The target is a type II toxin-antitoxin system VapC family toxin from Coriobacteriia, possibly one domain of it. VapC toxins are typically ribonucleases held in check by a partner antitoxin. Everything below, structures and outcomes alike, is computed; nothing has been measured, and whether any of these designs binds in reality is unknown.

Target sequence: MIYLDTSTCVGLLRGDISVSPATMHSIAPTELGIPVVVESELLIAATQSRDAERNTQIVRQFLLPFDKVPYDSSCCNLHCRIRLHLESVGAPTGTNIIVIAAMAMRHDATLLTCSPDLYRRIPGLKMVECGNDLEESLRLC

Starting design, a minibinder of 87 residues: PGPAEREAERLAELRYLRRKLRADKVNAVELAELAAELQRDRENAGGASEEDKEDLRFNMRAVKRIRSIRDAVEERTAERIAELEAQ

Computed backbone of the complex, before any changes:
């Protein structure tokens, strides 16, 4: 199970990350997930853009082939542990980053991110940096 | 898990993937409609600002990229259904 964060989704949408049909065939349909908070972040960015209506349509169409992972109470203990740990080491971290990490850890997923520094202080998170080639990045998962 | 539980899991996965593939086909129509709308906007863009033209080029490239991803996911979903049906 691989989760895509907001930075990876933006990279795919902008074309900064190369993707091929062969790469998508190498992954079972249920092995790529998008945490629902990532959907929220993409929709916020689209709503704030100059062409908000068109960009919102594009975000919706981008998200359709991926499983959207809900945030529920099963993640709450991990959320609490991660936040308290980050506070104890003086590493202020945004709530959405902690939620994404808790969801990935709860489901034993590897997080694929273009922004690994955001998660570096979270112990036990399985994480791979997404480069400019999705196939190469997925091999590291 | 025992044989009955494996068969129940197989049938549940088949049900999910069949539903997903059906929804993907409907959503492909919506994506084609968006692509057609963007194409019409390009044909009518003679007086548009440079910013509007750049937004249009970006959106058309994004739709093409989304279509490529969607086609691959749909093909893989159909392949998985066939694998499960053969068991």
């Amino acid at each position: 199970m691989i989760y895509l964060d907001t930075s990876t989704c933006v990279g795919l949408l902008r074309g900064d990350i190369s993707v091929s049909p062969a790469t998508m065939h190498s992954i079972a349909p249920t092995e790529l997930g998008i945490p629902v908070v990532v959907e929220s972040e993409l929709l916020i960015a689209a709503t704030q853009s100059r062409d908000a209506e068109r960009n919102t349509q594009i975000v919706r169409q981008f998200l359709l082939p991926f499983d959207k992972v809900p945030y529920d109470s099963s993640c709450c203990n991990l959320h609490c542990r991660i936040r308290l740990h980050l506070e104890s080491v003086g590493a202020p971290t945004g709530t959405n980053i902690i939620v994404i990490a808790a969801m990935a850890m709860r489901h034993d997923a590897t997080l694929l991110t273009c922004s690994p520094d955001l998660y570096r202080r979270i112990p036990g998170l399985k994480m791979v940096e997404c480069g400019n080639d999705l196939e190469e990045s997925l091999r590291l998962c | 898990p025992g044989p009955a539980e494996r068969e129940a899991e197989r049938l549940a996965e088949l049900r999910y993937l069949r539903r997903k593939l059906r929804a993907d086909k409907v959503n492909a129509v919506e994506l084609a409609e968006l692509a057609a709308e963007l194409q019409r906007d390009r044909e009518n863009a003679g007086g548009a600002s440079e910013e509007d033209k750049e937004d249009l080029r970006f959106n058309m490239r994004a739709v093409k990229r989304i279509r490529s991803i969607r086609d691959a996911v749909e093909e893989r979903t159909a392949e998985r259904i066939a694998e499960l049906e053969a068991q």

The starting design lays two helices against the target. In helix 1, the binder's Y16 and L17 meet the target loop at P29 and T30, with Y16 also hydrogen-bonded to the target's D67. Further along, K20 reaches the backbone of P65, N27, L31 and L34 follow the target helix through L64, Q61 and Q57, and E37 and D41 form salt bridges with R54. In helix 2, D55 pairs with the target's R50, F58 and N59 rest on R14 and I58, and I66 sits in a greasy patch made by L13, I58, Q61 and F62. I69, A72 and V73 continue along V19, P21, M24 and P65, and E75 and R76 close the interface around H25 and P29.

## Mutant 1: Y16L

The substitution is at the start of the helix 1 contact surface. In the starting design, Y16 packs on the target's T30 and hydrogen-bonds to D67. Leucine is greasy but has no hydroxyl and no ring.

No real change is predicted, and the starting design remains the best design so far. L16 keeps only a slight contact with T30, and the bond to D67 is gone. The binder's R76 picks up M24, which may offset part of the loss.

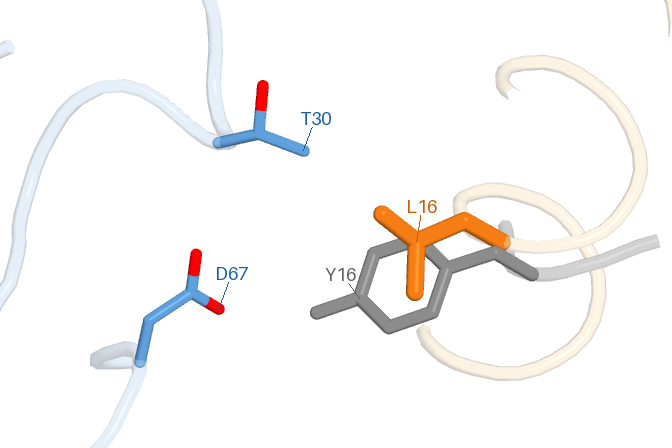
Close-up of Y16L, with the old side chain in gray, the new one in orange and the target's T30 and D67 in blue. Here and below, any dashes link polar atoms that lie close in one sampled model; the text counts only contacts that most of the models share.

## Mutant 2: I66V

I66 lies mid-helix 2, packed on the target's L13, I58, Q61 and F62. Valine is one carbon smaller and equally nonpolar.

This mutant is expected to bind about as well as the best design so far, which stays in place. V66 still packs on Q61 and F62 but no longer on L13 or I58. The binder's A62 and V63 now cover I58, so neighbors probably make up for the lost bulk.

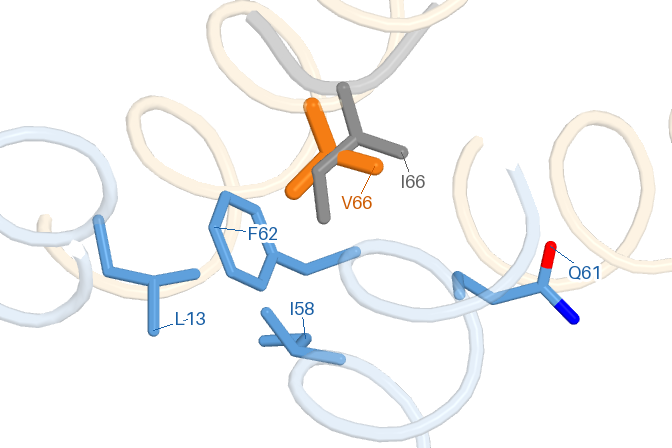
Close-up of I66V, with the target's L13, I58, Q61 and F62.

## Mutant 3: L34V

In helix 1, L34 packs on the target's Q57. The substitution again trims a nonpolar side chain by one carbon.

The mutant is expected to be a weaker binder, so L34 is kept. V34 still packs on Q57, but Y16 loses T30 and L17 loses P29, both well away along the same helix. A smaller side chain offers less nonpolar surface, which may be why the helix holds less well.

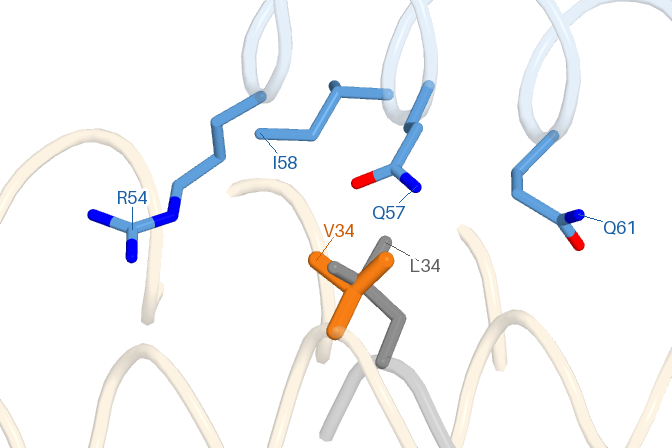
Close-up of L34V, with the target's R54, Q57, I58 and Q61.

## Mutant 4: A72G

A72 sits in helix 2 against the target's P21 and M24. Glycine removes its only side-chain carbon, and in general it also makes a helix more flexible.

A large predicted gain follows, and A72G is carried forward into every later mutant. G72 itself makes only light contact with P21, M24 and H25. Elsewhere, the binder's S68 gains P21, A62 gains I58 and D55 gains the target's D51. Relief of crowding at this spot is a plausible reason, though the contacts alone don't account for so large an effect.

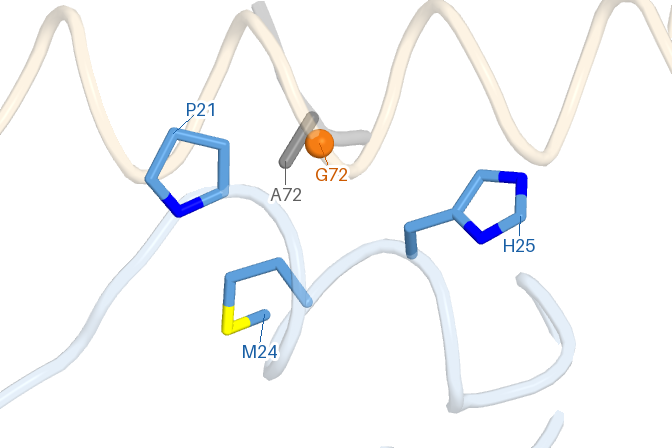
Close-up of A72G, with the target's P21, M24 and H25.

## Mutant 5: N59Q

With A72G in place, N59 in helix 2 hydrogen-bonds to the target's D51 and packs on I58. Glutamine carries the same amide on a longer arm.

The prediction shows no meaningful difference, and N59 stays. Q59 keeps D51 and I58 and adds a hydrogen bond to N55 and packing on R54. Meanwhile, the binder's D55 moves off D51 and A62 off I58. The extra reach seems to be balanced by these losses.

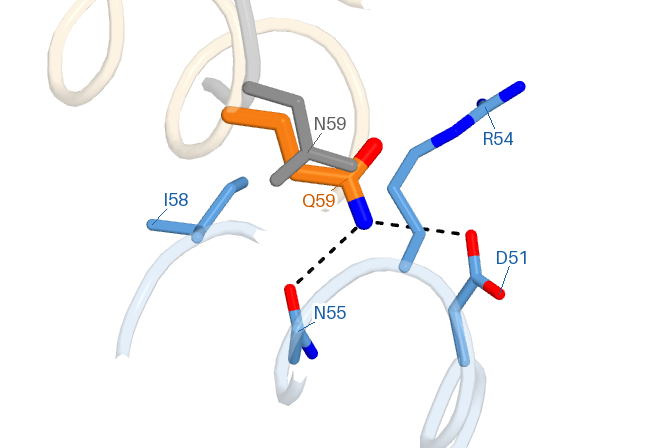
Close-up of N59Q, with the target's D51, R54, N55 and I58.

## Mutant 6: A62M

A62, one turn before I66 in helix 2, packs on the target's I58. Methionine is much larger, flexible and nonpolar.

A predicted loss results, and the best design so far is unchanged. M62 packs on both L13 and I58, and V63 and I66 gain contacts too, while the binder's D55 leaves D51. More contacts therefore accompany a weaker prediction; the bulk may be hard to fit here, but the contact list doesn't show it.

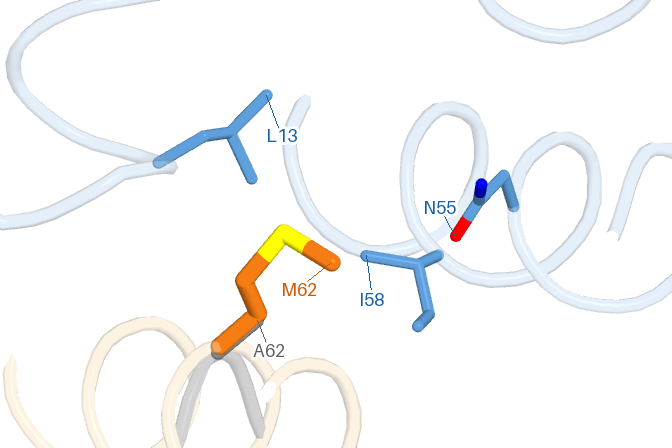
Close-up of A62M, with the target's L13, N55 and I58.

## Mutant 7: N27Q

N27 is in the middle of helix 1, against the target's L64. As at position 59, the substitution lengthens an amide side chain by one carbon.

Here the mutant is expected to be a weaker binder, and N27 is retained. Q27 still packs on L64. The changes lie in helix 2, where R65 loses its hydrogen bond to the backbone of L13 and its packing on R14, gaining V19, and R70 loses P65. The longer side chain may disturb how the helices settle.

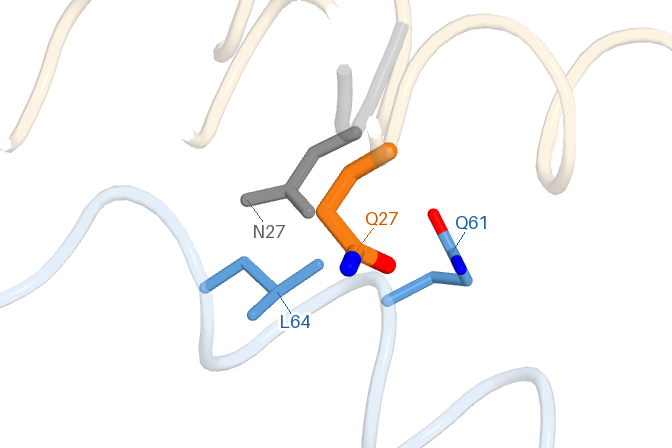
Close-up of N27Q, with the target's Q61 and L64.

## Mutant 8: E79Q

Near the end of helix 2, E79 hydrogen-bonds to the target's H25. Glutamine is nearly the same size but has no charge.

The two designs are predicted to be equivalent, so E79 stays. Q79 makes the same hydrogen bond to H25, and nothing else shifts. The contact apparently needs a polar group more than a negative charge.

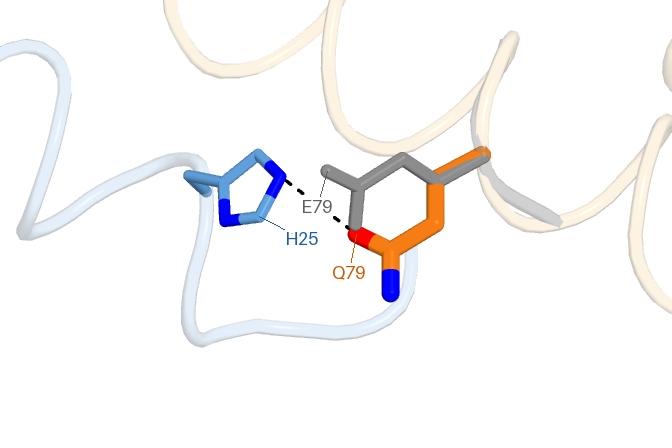
Close-up of E79Q, with the target's H25.

## Mutant 9: D24L

D24 lies in helix 1 between K20 and N27 and has no steady contact with the target. The substitution swaps a charged side chain for a larger, nonpolar one.

This mutant is expected to be a stronger binder, and D24L joins A72G in the best design so far. L24 packs on the target's P65. K20 now forms a salt bridge with D67 and a hydrogen bond to the backbone of P29, and N27 bonds to the backbone of Q61. In helix 2, D55 and N59 lose their contacts with D51. A nonpolar side chain suits proline, which is the likely reason for at least part of the gain.

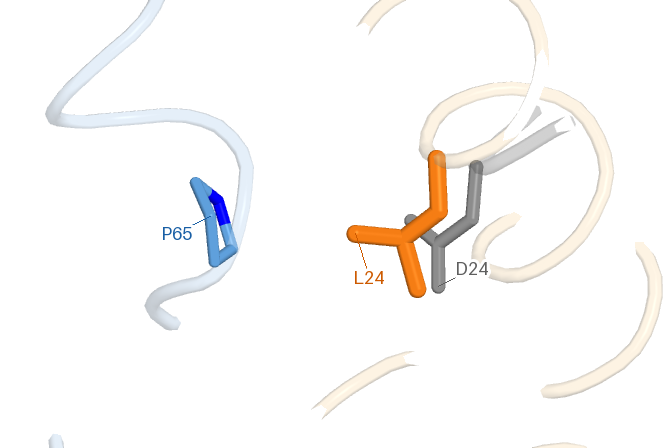
Close-up of D24L, with the target's P65.

## Mutant 10: V73L

V73 in helix 2 packs on the target's M24 and P65. Leucine adds one carbon to a side chain already in a nonpolar setting.

The added carbon brings a predicted loss, and V73 is kept. L73 touches the same two residues. K20 exchanges its hydrogen bond to the backbone of P29 for packing on that residue, and E37 no longer packs on R54. The larger side chain may be a tight fit, pushing small changes into helix 1.

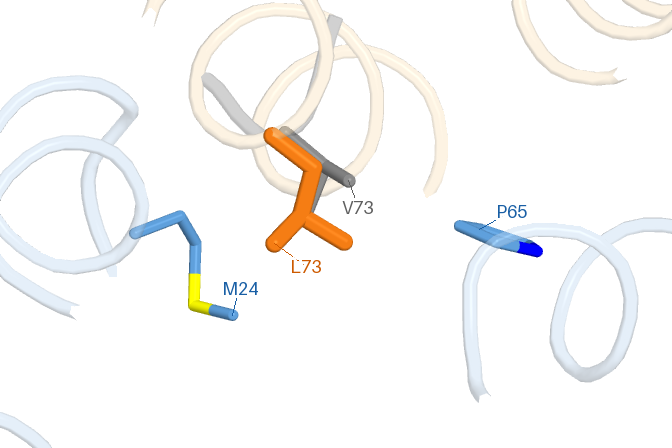
Close-up of V73L, with the target's M24 and P65.

## Mutant 11: R76L

R76, in the last part of helix 2, packs on the target's H25 and P29. Leucine gives up the charge and much of the length.

The mutant is expected to be a far weaker binder, and R76 remains. L76 packs on I27, A28 and P29 but no longer on H25. The binder's R65 also trades R14 for L12 and V19. Losing H25 may matter, though the contacts don't explain a loss this large.

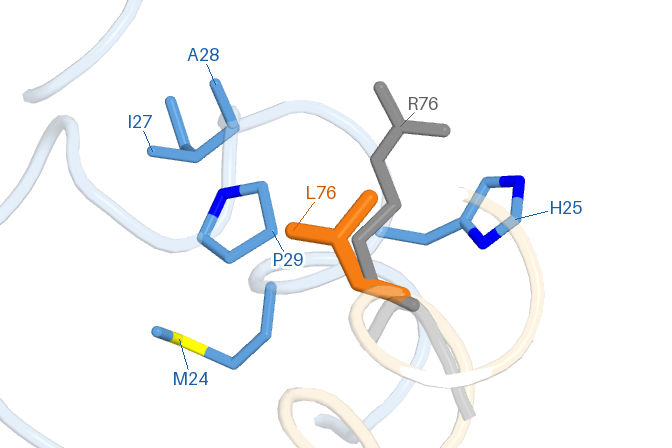
Close-up of R76L, with the target's M24, H25, I27, A28 and P29.

## Mutant 12: E37D

E37 in helix 1 packs on the target's R54 and forms a salt bridge with it. Aspartate keeps the negative charge on a shorter side chain.

Predicted binding is essentially unchanged, and E37 stays. D37 hardly reaches R54, and the salt bridge is lost. The binder's D41 still pairs with R54, which may be why the shortening costs so little.

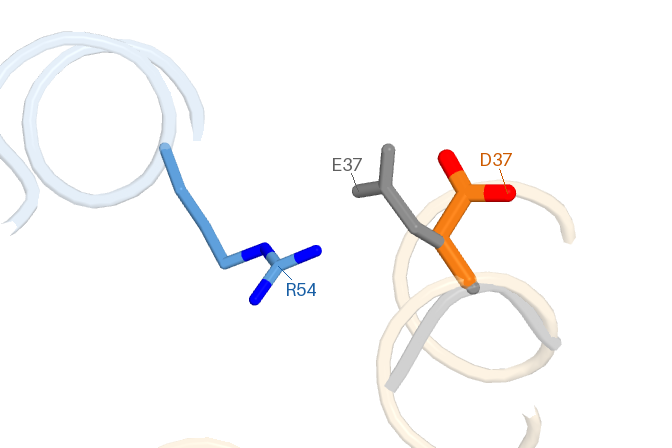
Close-up of E37D, with the target's R54.

## Mutant 13: R65G

R65 in helix 2 hydrogen-bonds to the backbone of the target's L12, L13 and R14 and packs on R14 and G15. Glycine removes the entire side chain.

Even so, the mutant is predicted to match the best design so far, which keeps R65. G65 makes only slight contact with V19. Nearby, the binder's R61 takes up a hydrogen bond to the backbone of R14 and A62 packs on L13, while N59 loses N55. The new neighboring contacts probably compensate.

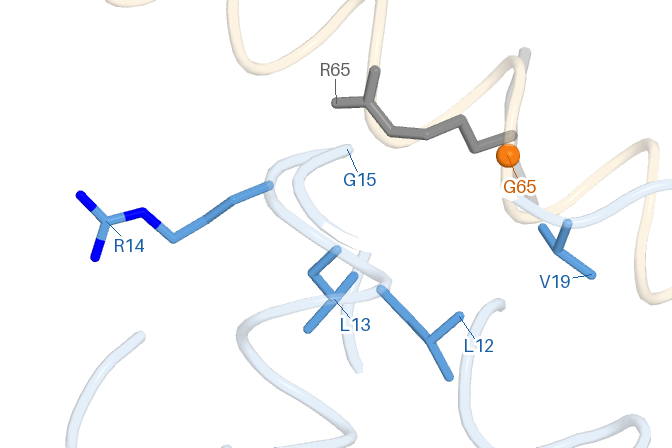
Close-up of R65G, with the target's L12, L13, R14, G15 and V19.

## Mutant 14: K20F

K20 in helix 1 hydrogen-bonds to the backbone of the target's P29 and P65 and forms a salt bridge with D67. Phenylalanine offers a ring but no charge.

A weaker binder is predicted, and K20 is retained. F20 packs on P29 and P65, but all the polar contacts disappear. Nonpolar packing on the prolines seems a poor substitute for a positive charge beside D67.

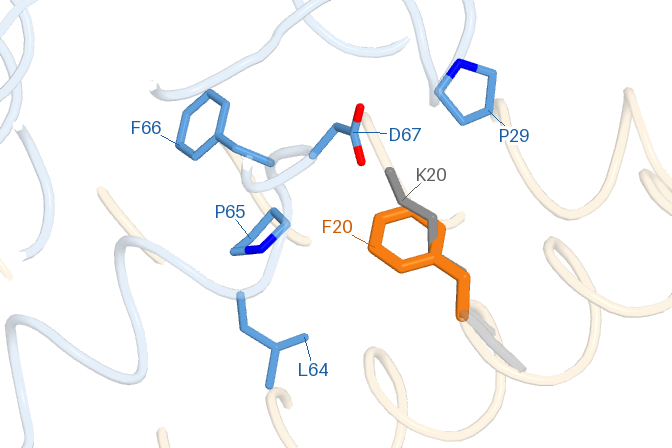
Close-up of K20F, with the target's P29, L64, P65, F66 and D67.

## Mutant 15: E43D

E43 lies past D41, toward the end of helix 1, with no steady contact with the target. The substitution shortens the side chain and keeps its charge.

The prediction doesn't move, and E43 stays. D43 has no steady contact either, so the position appears to lie outside the working interface.

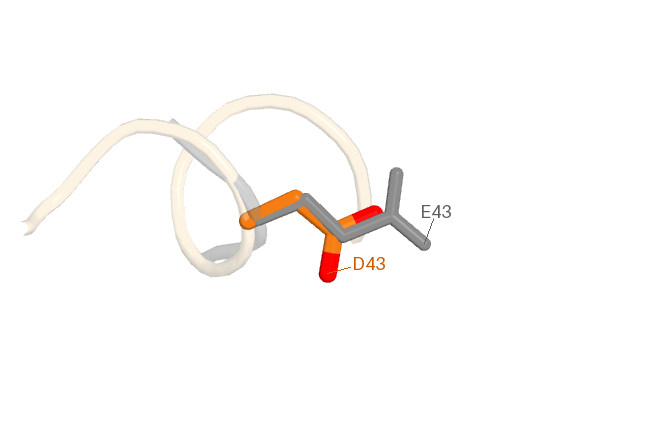
Close-up of E43D, where no target residue is near enough to be drawn.

## Mutant 16: R80N

R80, near the end of helix 2, packs on the target's P29. Asparagine is shorter and uncharged.

It is expected to be neither a stronger nor a weaker binder, and R80 is kept. N80 only grazes A28 and P29. R76 gains hydrogen bonds to the backbone of H25 and S26, whereas E51 loses its salt bridge with the target's R50. Gains and losses seem to cancel.

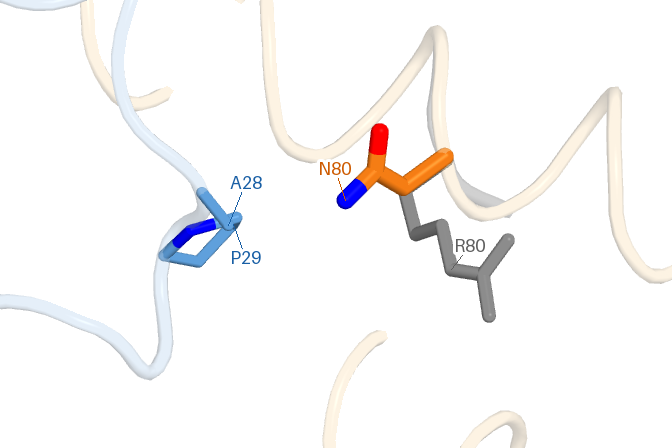
Close-up of R80N, with the target's A28 and P29.

## Mutant 17: K20V

Position 20 again, where K20 bonds to the backbone of P29 and P65 and pairs with D67. Valine is small, nonpolar and uncharged.

The result is a predicted loss, and K20 stays. V20 makes no steady contact with the target, and R80 drops P29. Phenylalanine and valine differ greatly in size, yet both fare worse here, which points to the lysine's polar contacts as what counts.

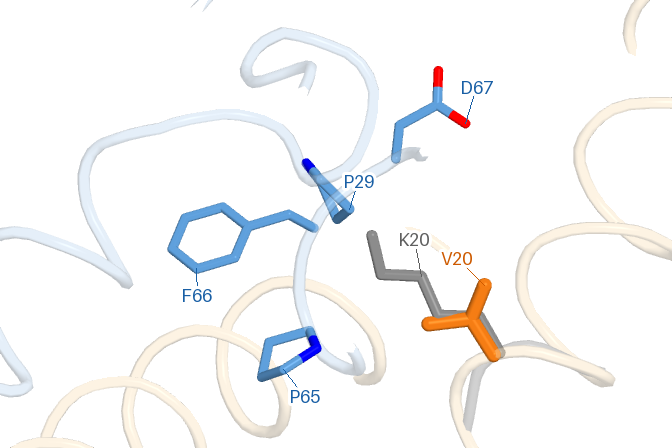
Close-up of K20V, with the target's P29, P65, F66 and D67.

## Mutant 18: R76V

R76 packs on the target's H25 and P29. Valine, like leucine, is nonpolar, but it is shorter and branches next to the backbone.

Predicted binding holds level, and R76 is kept. V76 still packs on H25 and P29, and Y16 gains packing on D67. Since valine lacks arginine's charge too, losing that charge can't by itself explain the poor prediction for leucine. Contact with H25, kept by valine and lost by leucine, is one possible difference.

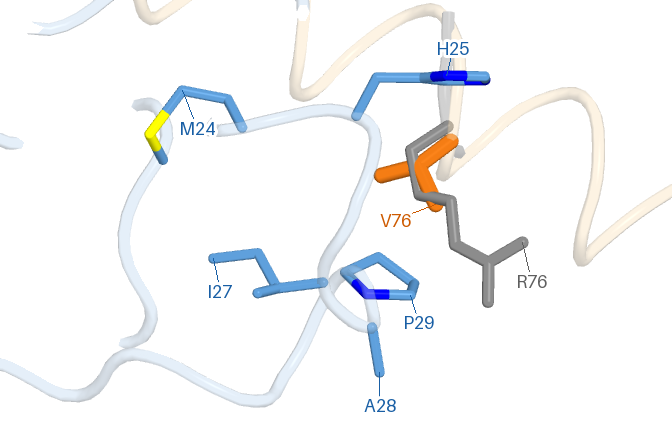
Close-up of R76V, with the target's M24, H25, I27, A28 and P29.

## The best design and what the target wants

The overall best is the starting design with A72G/D24L, a large predicted gain over the start.

Final sequence: PGPAEREAERLAELRYLRRKLRALKVNAVELAELAAELQRDRENAGGASEEDKEDLRFNMRAVKRIRSIRDGVEERTAERIAELEAQ

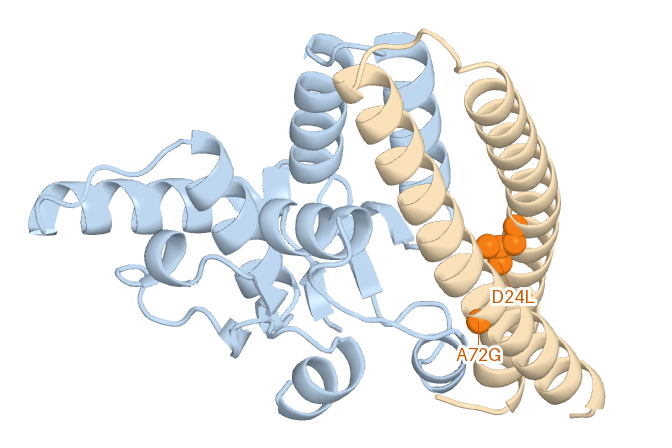
The whole final complex, with the target in pale blue, the binder in pale orange and the side chains that differ from the start as orange spheres.

The predictions favor a binder that lays two helices on this target and matches each side chain to its neighbors. In helix 1, position 20 wants a lysine, which can reach D67 and the backbone of P29 and P65; nonpolar replacements, large or small, are expected to weaken binding. Position 24 favors leucine over aspartate, beside P65. Position 34 favors leucine over the smaller valine, and position 27 favors asparagine over the longer glutamine.

In helix 2, small side chains do best where the fit seems close: glycine at 72, alanine rather than methionine at 62, and valine rather than leucine at 73. Position 76 accepts arginine or valine but not leucine, so shape seems to matter there more than charge.

Other positions look tolerant of the one change tried at each: 16, 37, 59, 65, 66, 79 and 80, along with 43, which touches nothing. Several of them lose visible contacts at no predicted cost, so a contact is not proof of importance. What to avoid is adding bulk merely to gain contacts, or giving up the lysine near D67 for a nonpolar side chain.